# Minibinder substitutions against an arthropod transmembrane protein 256 homolog

The target was a transmembrane protein 256 homolog from Arthropoda, and the sequence used may represent one domain of it. The site was a mostly helical, largely hydrophobic surface near its C-terminus.

Target sequence: MLGDSISWLWNNPVTREVYRCPKKVGELILGPSKKGEQVVTKVVEVLPVDMINIPSYARWFVRLAGISGASAVALGAYGAHVFYRREYPEELKQVYETANRYHFLHTLALLGVPLCKHPRLAGSLIVTGTAIFCGTCYYYALTGSKNVRQYTPYGGMMLIIGWLAMVL

Starting minibinder, 68 residues: DVELIIELAFHYMMNHPKAMGKSPEARAAYMAGVEEEERQILRDNGYSPEEADAIVDFFRALFDHFAQ

Backbone model:
């Protein structure tokens, strides 16, 4: 009896999965026609708190982007109020600006990582590549020492691979 | 094939430090071998010789640029 009704699911699920389909969302948006309260209650139960049902690794990429973005703002402010005003070689100022620009851009890329088919691959490459590329550039700009410049290309390559991983 | 490009970029990156402990001549020969191996893999996967050269040359140019 119920098994036969369930077997029609392929005819029905295309149009009748209200709690997982636009029909359920439509009732939620428009409010109560007849059972809006029940639909809203079920949606709330299915989606408890914004990000609770999202895989934990997706939240970690957002947290990392938050930390990275805050540090990028702080380092940008340091550049504008201290570093760029000093009498340093123009090369070091250009390297610092490049590091800060890449730092911001790839921080924003981290926010898109949870949308990828392979978020752990893309995210880890972008995080690691940002740390290496921007870290070695900041180090060079702030100290004048080329001791870690040899590692910058590896960071750059990791960023390239990270962006390509988003294409997969 | 983006997946192939990713694998080759990673392969290039992982082999680059292995050359750093060699004499300048041995280093150049080691990396030339890595580059030719990657060109051959690309040709074996449907890339033209010109495309294979362009991709591998891009990996080398990227490393040269960031190493400045």
């Amino acid at each position: 009896m119920l098994g036969d009704s369930i077997s029609w699911l392929w005819n029905n699920p295309v149009t009748r999965e209200v709690y997982r389909c636009p029909k359920k969302v439509g009732e939620l948006i428009l409010g109560p026609s007849k059972k809006g309260e029940q639909v809203v209650t079920k949606v709330v139960e299915v989606l408890p708190v914004d990000m609770i049902n999202i895989p934990s690794y997706a939240r970690w990429f957002v947290r990392l982007a938050g930390i990275s973005g805050a540090s990028a703002v702080a380092l940008g402010a340091y550049g504008a109020h201290v570093f760029y005003r000093r009498e340093y070689p123009e090369e070091l100022k250009q390297v610092y600006e490049t590091a800060n620009r890449y730092h911001f851009l790839h921080t924003l890329a981290l926010l898109g990582v949870p949308l990828c088919k392979h978020p752990r691959l893309a995210g880890s490459l972008i995080v690691t590549g940002t740390a290496i590329f921007c870290g070695t550039c900041y180090y060079y700009a702030l100290t004048g020492s080329k001791n870690v410049r040899q590692y910058t290309p590896y960071g750059g390559m990791m960023l390239i691979i990270g962006w390509l991983a988003m294409v997969l | 094939d983006v997946e192939l490009i990713i694998e080759l970029a990673f392969h290039y990156m992982m082999n680059h430090p292995k050359a750093m402990g060699k004499s300048p001549e041995a280093r150049a020969a080691y990396m030339a071998g890595v580059e030719e191996e990657e060109r051959q893999i690309l040709r074996d996967n449907g890339y033209s010789p010109e495309e294979a050269d362009a991709i591998v040359d891009f990996f080398r140019a990227l490393f040269d640029h960031f190493a400045q």

All structures and outcomes here were computed predictions, and none was confirmed by experiment.

In the starting design, helix 1 of the binder laid V2, I6, A9 and F10 along a patch formed by target I161, L164, V167 and L168. Farther along, binder M13, H16 and P17 gathered around target Y154. Helix 3 brought F59, L62 and F63 against target M157, while binder F66 sat by target F133, T152, P153 and G156. Throughout, residues numbered above 100 belong to the target and the rest to the binder. Each trial was built on the best design so far, the incumbent, and compared with it.

## 1. E3->R + I6->Y + F10->V

With E3->R + I6->Y + F10->V, predicted affinity fell sharply, and the starting design remained the incumbent. In helix 1, I6 had rested against target I161, L164 and L168, F10 had covered I161, and E3 had only grazed L168. The variant could not be placed reliably, so its contacts were unknown. Tyrosine may have crowded the aliphatic patch while valine left I161 less covered, but the effects could not be separated.

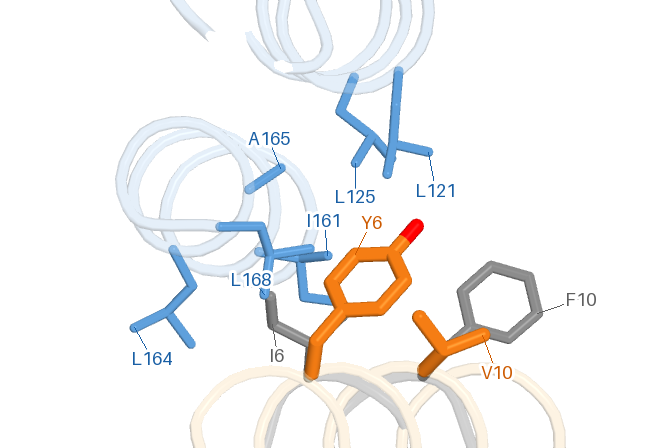
Binder I6->Y + F10->V near target I161, L164, A165 and L168, with old side chains in gray, new ones in orange and target residues in blue. Each close-up shows one of several predicted models, with close polar atoms joined by dashes; some don't hold up in repeat predictions, and the text doesn't count them.

## 2. I6->V

On its own, I6->V scored far below the incumbent and was dropped. Valine keeps the branching and hydrophobicity of isoleucine but is one carbon smaller, and that was enough to leave the binder without a trustworthy pose. The likely reading was that position 6 needed the full reach of isoleucine to fill the space among target I161, L164 and L168.

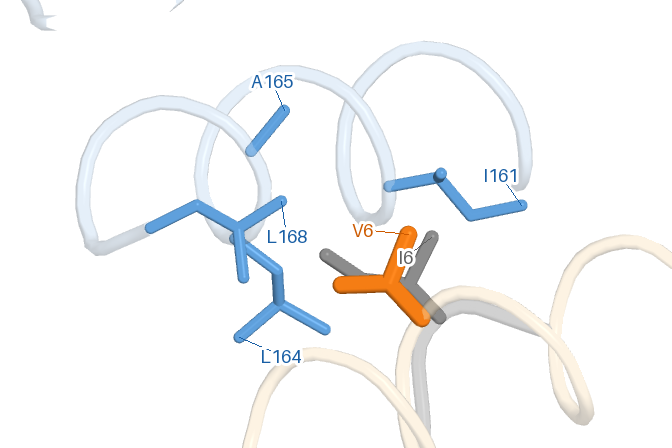
Binder I6->V beside target I161, L164, A165 and L168.

## 3. A9->K + F59->L + F63->H

The combination A9->K + F59->L + F63->H ranked far worse. A9 in helix 1 had faced target I161, while in helix 3, F59 had touched M157 and F63 had spanned P153, Y154 and M157. No dependable complex emerged for the variant. Burying a lysine charge without a partner is costly, and both phenylalanine replacements reduced hydrophobic surface, so any of these could have contributed.

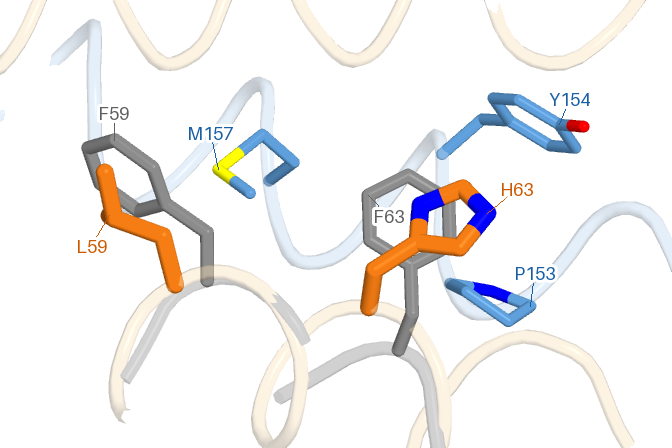
Binder F63->H + F59->L, laid onto the earlier design's pose, with target P153, Y154 and M157.

## 4. E3->F + F63->R + A67->F

E3->F + F63->R + A67->F was predicted to diminish binding greatly. E3 and A67 had been peripheral, brushing target L168 and P153 respectively, whereas F63 had lain against P153, Y154 and M157. The variant's placement was uncertain. A charged arginine in that largely nonpolar spot was a plausible cause, although the added rings at the edges might also have fitted poorly.

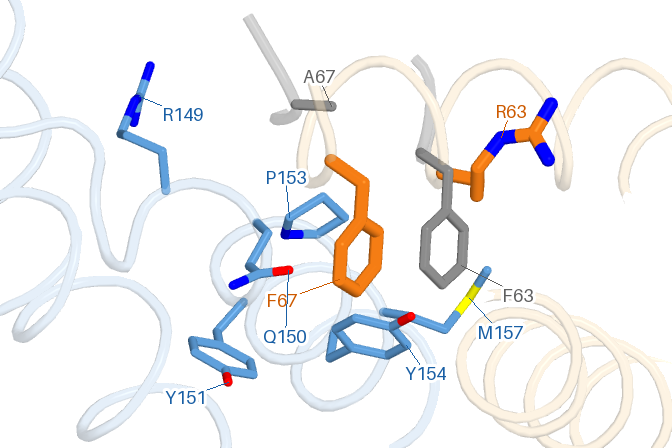
Binder F63->R + A67->F, superimposed on the earlier design's pose, near target R149, Q150, P153, Y154 and M157.

## 5. I6->L + F63->M + F66->L

Predicted affinity fell steeply for I6->L + F63->M + F66->L, leaving the starting design in place. All three positions stayed hydrophobic, yet the binder had no convincing position on the target. Leucine moved the branch point of the side chain facing target L164, and helix 3 lost both rings flanking P153. Aromatic faces often stack well on proline, so the result suggested that shape mattered as well as hydrophobicity.

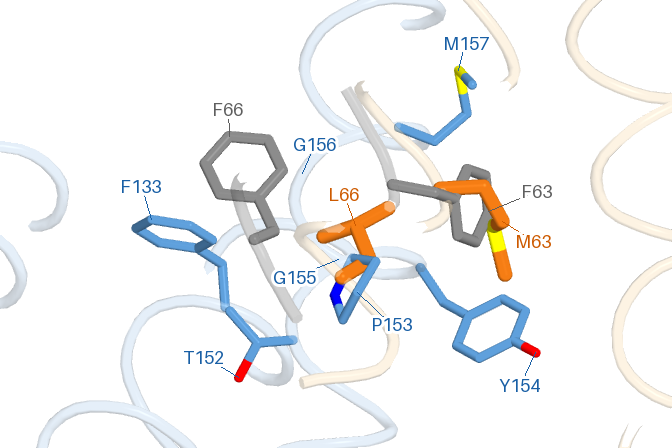
Binder F66->L + F63->M, overlaid on the earlier design's pose, with target F133, P153, Y154, G156 and M157.

## 6. A9->L + P49->D + F63->W

A9->L + P49->D + F63->W scored above the starting design, and all three substitutions were carried forward. L9 kept the contact with target I161 and also reached M157. W63 met the same residues as phenylalanine had, P153, Y154 and M157, with a broader ring. Position 49 in helix 3 made no consistent target contact in either form.

Nearby, binder F66 picked up target M157 and I160 while leaving T152, and A67 settled against P153. Binder H16 lost its hydrogen bond to Y154, and F59 moved off M157. Fuller hydrophobic packing probably outweighed those losses, though no single substitution could be credited.

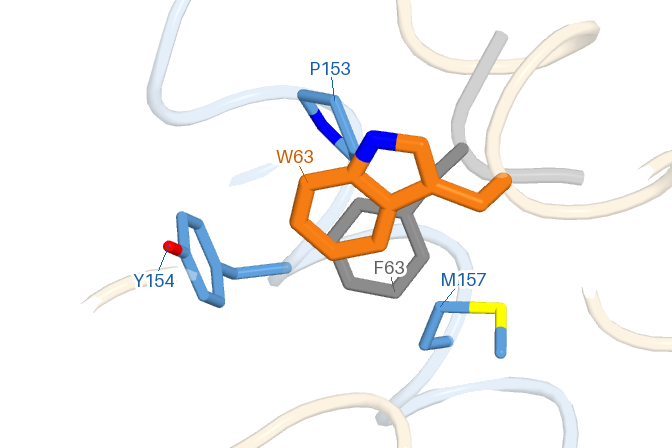
Binder F63->W with target P153, Y154 and M157.

## 7. E3->D + L9->Y + F66->L

Against the new incumbent, E3->D + L9->Y + F66->L ranked far worse and was discarded. E3 had leaned on target L168, L9 had bridged M157 and I161, and F66 had touched F133, P153, G156, M157 and I160. The new contacts could not be read with confidence. Glycine leaves a shallow hollow on a helix, and leucine may have covered the one at G156 less well than a flat ring. Tyrosine may also have been too bulky at position 9.

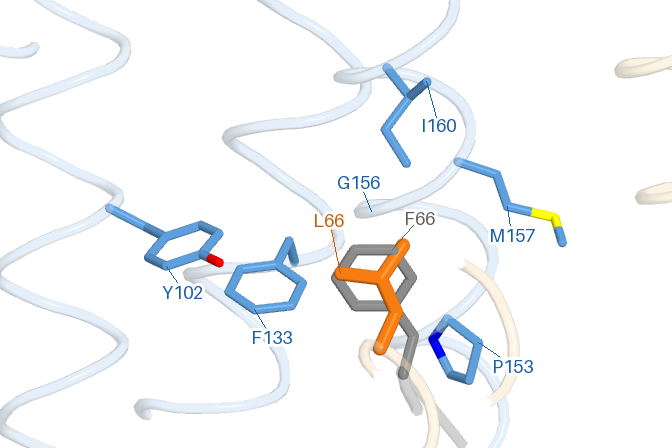
Binder F66->L among target Y102, F133, P153, G156, M157 and I160.

## 8. E3->R + P17->F + A54->M

With E3->R + P17->F + A54->M, predicted affinity rose sharply, and this variant became the incumbent. P17 in helix 1 had simply rested against target Y154, whereas F17 both packed there and made a backbone hydrogen bond to it. Binder H16 gained a backbone hydrogen bond to the same tyrosine, and M20 came into contact with Y151 and Y154.

R3 only skimmed target L168, and position 54 in helix 3 had no lasting target contact before or after. Replacing proline plausibly relaxed the local backbone while supplying an aromatic partner for Y154, but the trial did not isolate that effect.

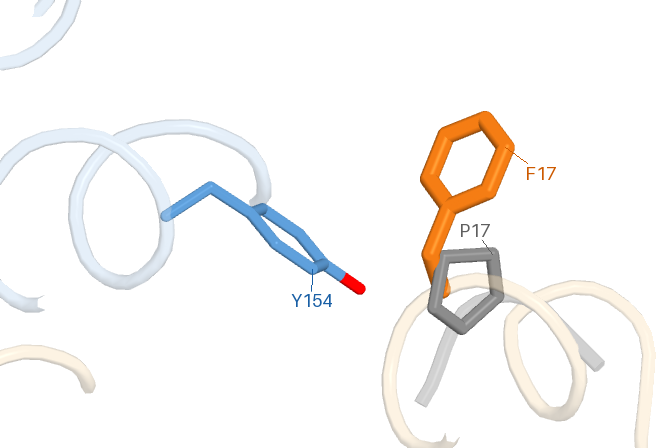
Binder P17->F next to target Y154.

## 9. L9->W + M20->Q + A67->H

L9->W + M20->Q + A67->H was expected to reduce affinity severely, so it was not kept. In the incumbent, L9 touched target I161, M20 lay across Y151 and Y154, and A67 sat against P153. The prediction gave no reliable arrangement for the variant. Tryptophan and histidine may have overfilled spaces suited to smaller residues, while glutamine offered the tyrosines a more polar partner.

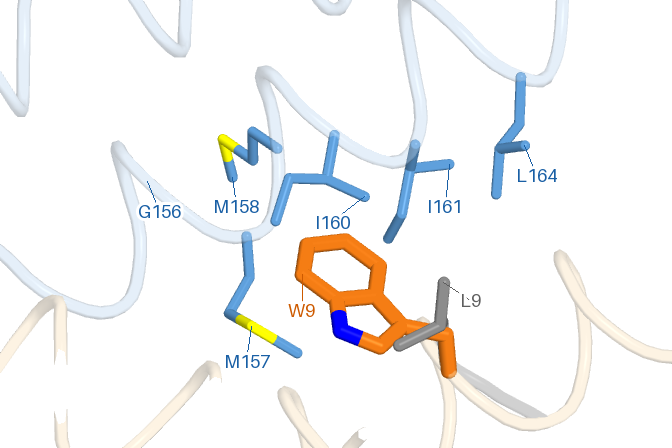
Binder L9->W, placed on the earlier design's pose, near target M157, I160, I161 and L164.

## 10. V2->E + I6->V + F17->I

The variant V2->E + I6->V + F17->I scored far below the incumbent. It altered both ends of the helix 1 contact strip, where V2 had met target V167 and L168, I6 had met L164 and L168, and F17 had engaged Y154. Its binding mode was unresolved. I6->V had already been damaging alone in trial 2 and might have sufficed here, which left the costs of the new charge and the missing ring unknown.

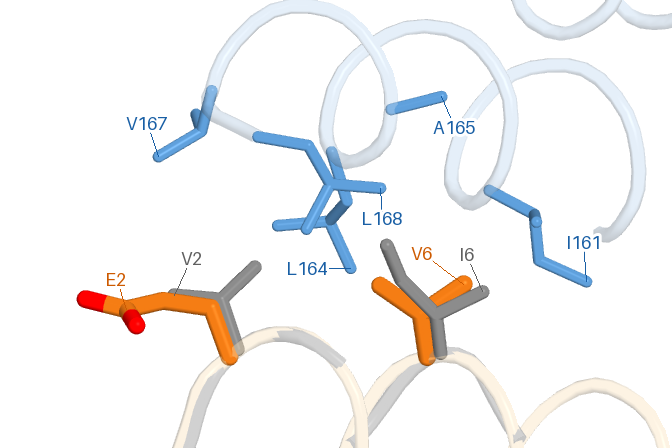
Binder I6->V + V2->E, laid onto the earlier design's pose, with target I161, L164, V167 and L168.

## 11. R3->D + I6->W + F66->Y

A large fall in predicted affinity followed R3->D + I6->W + F66->Y. R3 had hardly touched target L168, but I6 had fitted against L164 and L168, and F66 against F133, P153, G156 and I160. Without a credible pose, any explanation was tentative. Tryptophan may have been too large for position 6, and the tyrosine hydroxyl may have lacked a partner in its nonpolar surroundings.

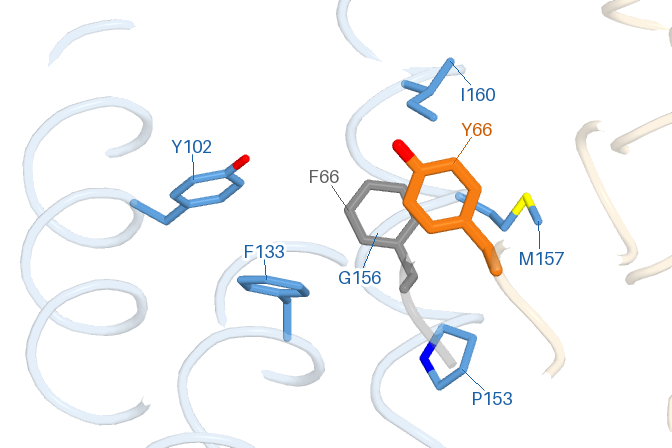
Binder F66->Y with target Y102, F133, P153, G156, M157 and I160.

## 12. M13->Y + F17->L + F66->R

M13->Y + F17->L + F66->R ranked far worse than the incumbent. M13 had nestled among target Y154, M157 and M158, F17 had lain against Y154, and F66 had covered the surface around G156. The variant could not be positioned with any certainty. It exchanged a flexible methionine for a rigid ring, removed an aromatic neighbor of Y154 and put a charge at a hydrophobic contact, each a possible liability.

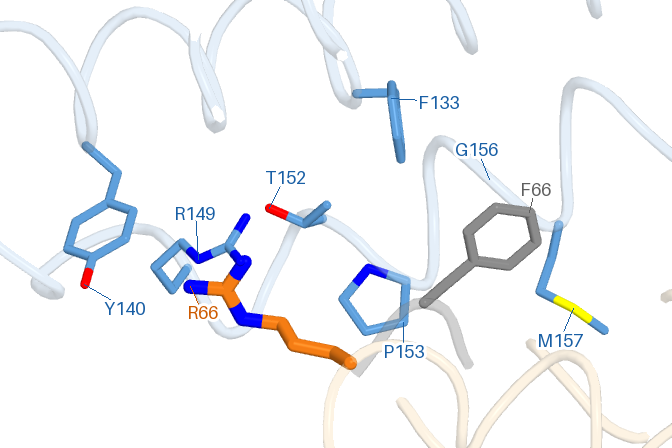
Binder F66->R, superimposed on the earlier design's pose, near target F133, Y140, R149, P153 and G156.

## 13. I5->L + F10->E + H16->F

I5->L + F10->E + H16->F was predicted to diminish binding substantially and was set aside. In helix 1, F16 retained both the packing and the backbone hydrogen bond that histidine had made with target Y154. L5 lost a marginal contact with L164, and E10 only brushed I161, where F10 had packed. Trading a ring for a carboxylate beside that isoleucine seemed the likeliest cost, although it was not tested alone.

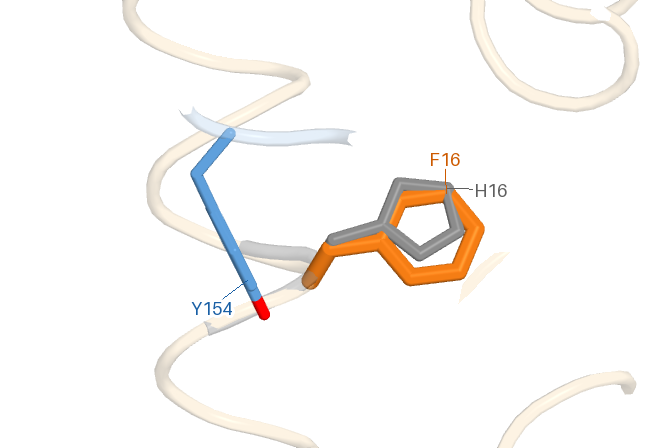
Binder H16->F beside target Y154, with the old binder laid onto the new pose.

## 14. F10->R + M20->Q + F66->M

Predicted affinity fell a long way with F10->R + M20->Q + F66->M. R10 made only glancing contact with target I161. Q20 stayed on Y154 and formed a hydrogen bond to Q150 but gave up Y151, while M66 kept P153, G156 and I160 and lost F133. The added hydrogen bond apparently could not offset thinner packing, perhaps because a surface amide can bond to water just as readily.

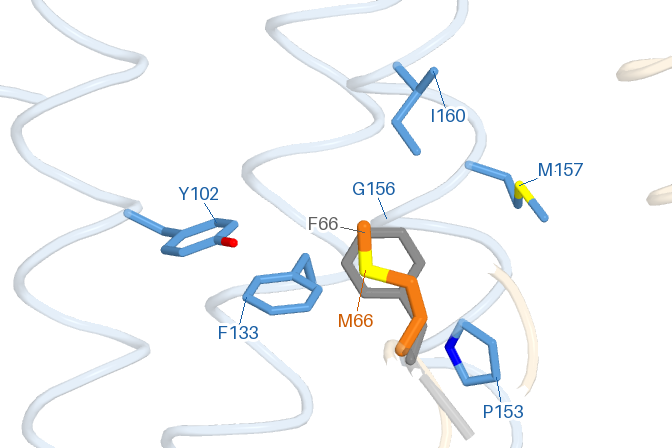
Binder F66->M among target Y102, F133, P153, G156, M157 and I160.

## 15. L62->A

The single substitution L62->A ranked better and was carried into the new incumbent. Leucine in helix 3 had contacted target I160, whereas alanine touched M157. Over in helix 1, L9 now reached M157 and I160, and Y12 also met M157. Removing bulk may have let the two binder helices settle more comfortably around the target helix. The gain belonged to this substitution, though it was unclear whether the added contacts caused it.

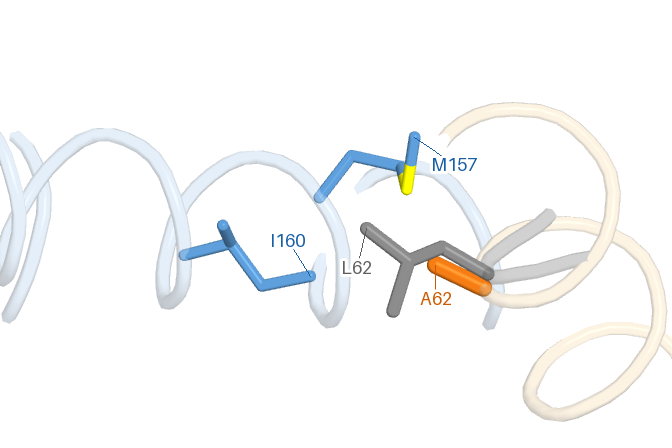
Binder L62->A with target M157 and I160.

## 16. V2->W + M13->L + W63->I

V2->W + M13->L + W63->I scored far below the updated incumbent. W2 kept target V167 and exchanged L168 for L164, L13 lost M158, and I63 lost P153. Elsewhere, binder L9 left I160, Y12 left M157, and F17 lost its backbone hydrogen bond to Y154.

New contacts appeared too: H16 made a hydrogen bond to target Y154, F17 reached Y151, and M20 reached Q150. The interface seemed to have shifted without making up for the reach of methionine and the breadth of tryptophan at its center.

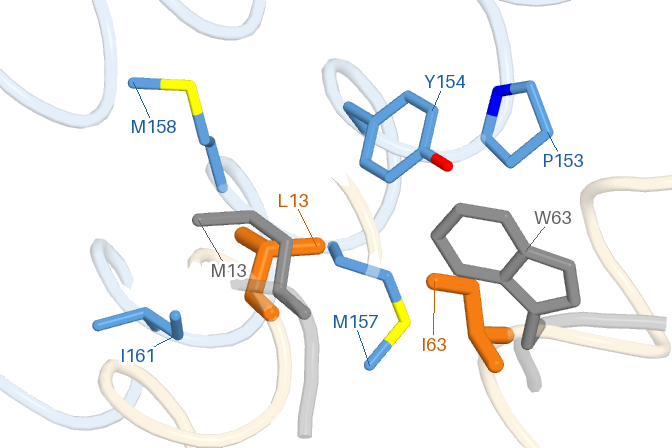
Binder M13->L + W63->I near target P153, Y154, M157, M158 and I161.

## 17. L9->I

L9->I left predicted affinity essentially unchanged, and the incumbent kept its leucine. Isoleucine held on to target I161 but no longer touched M157 or I160, and binder Y12 also lost M157. These were the same helix 1 contacts that had appeared in trial 15. Their loss at little cost suggested that the benefit of L62->A lay elsewhere, possibly in relief of crowding.

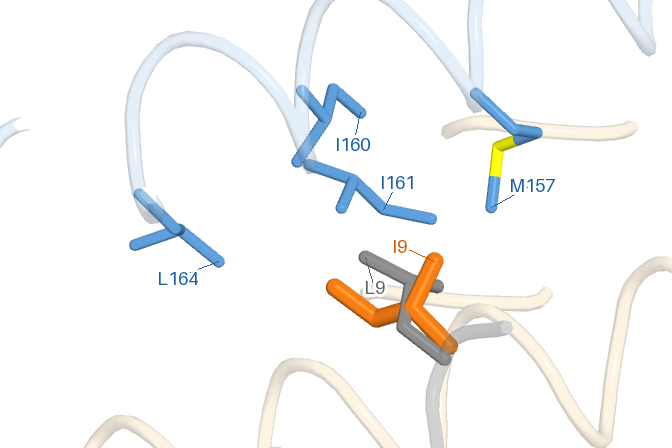
Binder L9->I beside target M157, I160, I161 and L164.

## 18. F17->I

Tested alone, F17->I was expected to reduce affinity, so phenylalanine stayed. I17 still lay against target Y154, but the backbone hydrogen bond was gone. A beta-branched side chain may have shifted the local backbone, and it offered no aromatic face to the tyrosine. This supported a contribution from F17 in trial 8 without showing that it accounted for the whole gain.

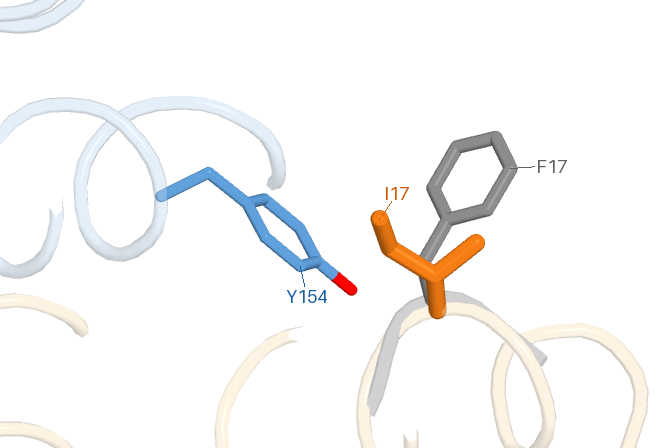
Binder F17->I next to target Y154.

## 19. L9->I + A62->I + F66->T

L9->I + A62->I + F66->T ranked far worse and was not adopted. F66 had contacted target Y102, F133, P153, G156, M157 and I160, of which threonine retained only F133 and P153. I9 lost I160, I62 gained it, and binder V2 added L164. Since L9->I alone had been neutral, the probable causes were the missing ring at position 66, renewed bulk at position 62, or both.

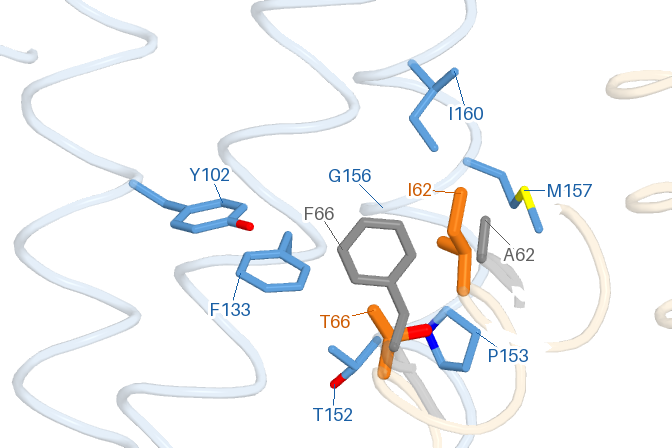
Binder F66->T + A62->I with target Y102, F133, P153, G156, M157 and I160.

## The best design

The trial 15 variant was the best overall and ranked far better than the start. It carried E3->R + A9->L + P17->F + P49->D + A54->M + L62->A + F63->W, and its interface was predicted with confidence.

Final sequence: DVRLIIELLFHYMMNHFKAMGKSPEARAAYMAGVEEEERQILRDNGYSDEEADMIVDFFRAAWDHFAQ

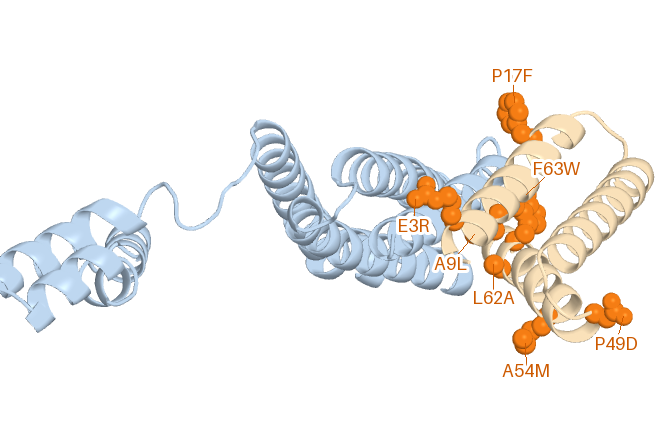
The whole final complex, with the target in pale blue, the binder in pale orange and side chains that differ from the start as orange spheres.

## What this target wants from a binder

The predictions favored closely fitted hydrophobic side chains on helices 1 and 3. Along target I161 to L168, that meant isoleucine at binder position 6, where even valine was very costly, and leucine or isoleucine at position 9. V2 and F10 completed that strip. Around target Y154, phenylalanine was preferred to isoleucine at position 17, accompanied by M13, M20 and backbone hydrogen bonds involving H16 and F17.

On helix 3, the favored arrangement paired a small alanine at position 62 with the aromatic W63 and F66 around target P153, G156 and M157. Every variant that replaced F66 ranked far worse, although each carried other substitutions too. W63 was likewise never tested alone, and R3, D49 and M54 had little or no target contact and no separate evidence of benefit.

On the evidence of combined substitutions, the predictions argued against charges at binder positions 2, 9, 10, 63 and 66, and against large aromatic rings at 6 and 9. Even conservative hydrophobic swaps could lower predicted affinity, so side-chain length and shape appeared to matter alongside nonpolar character.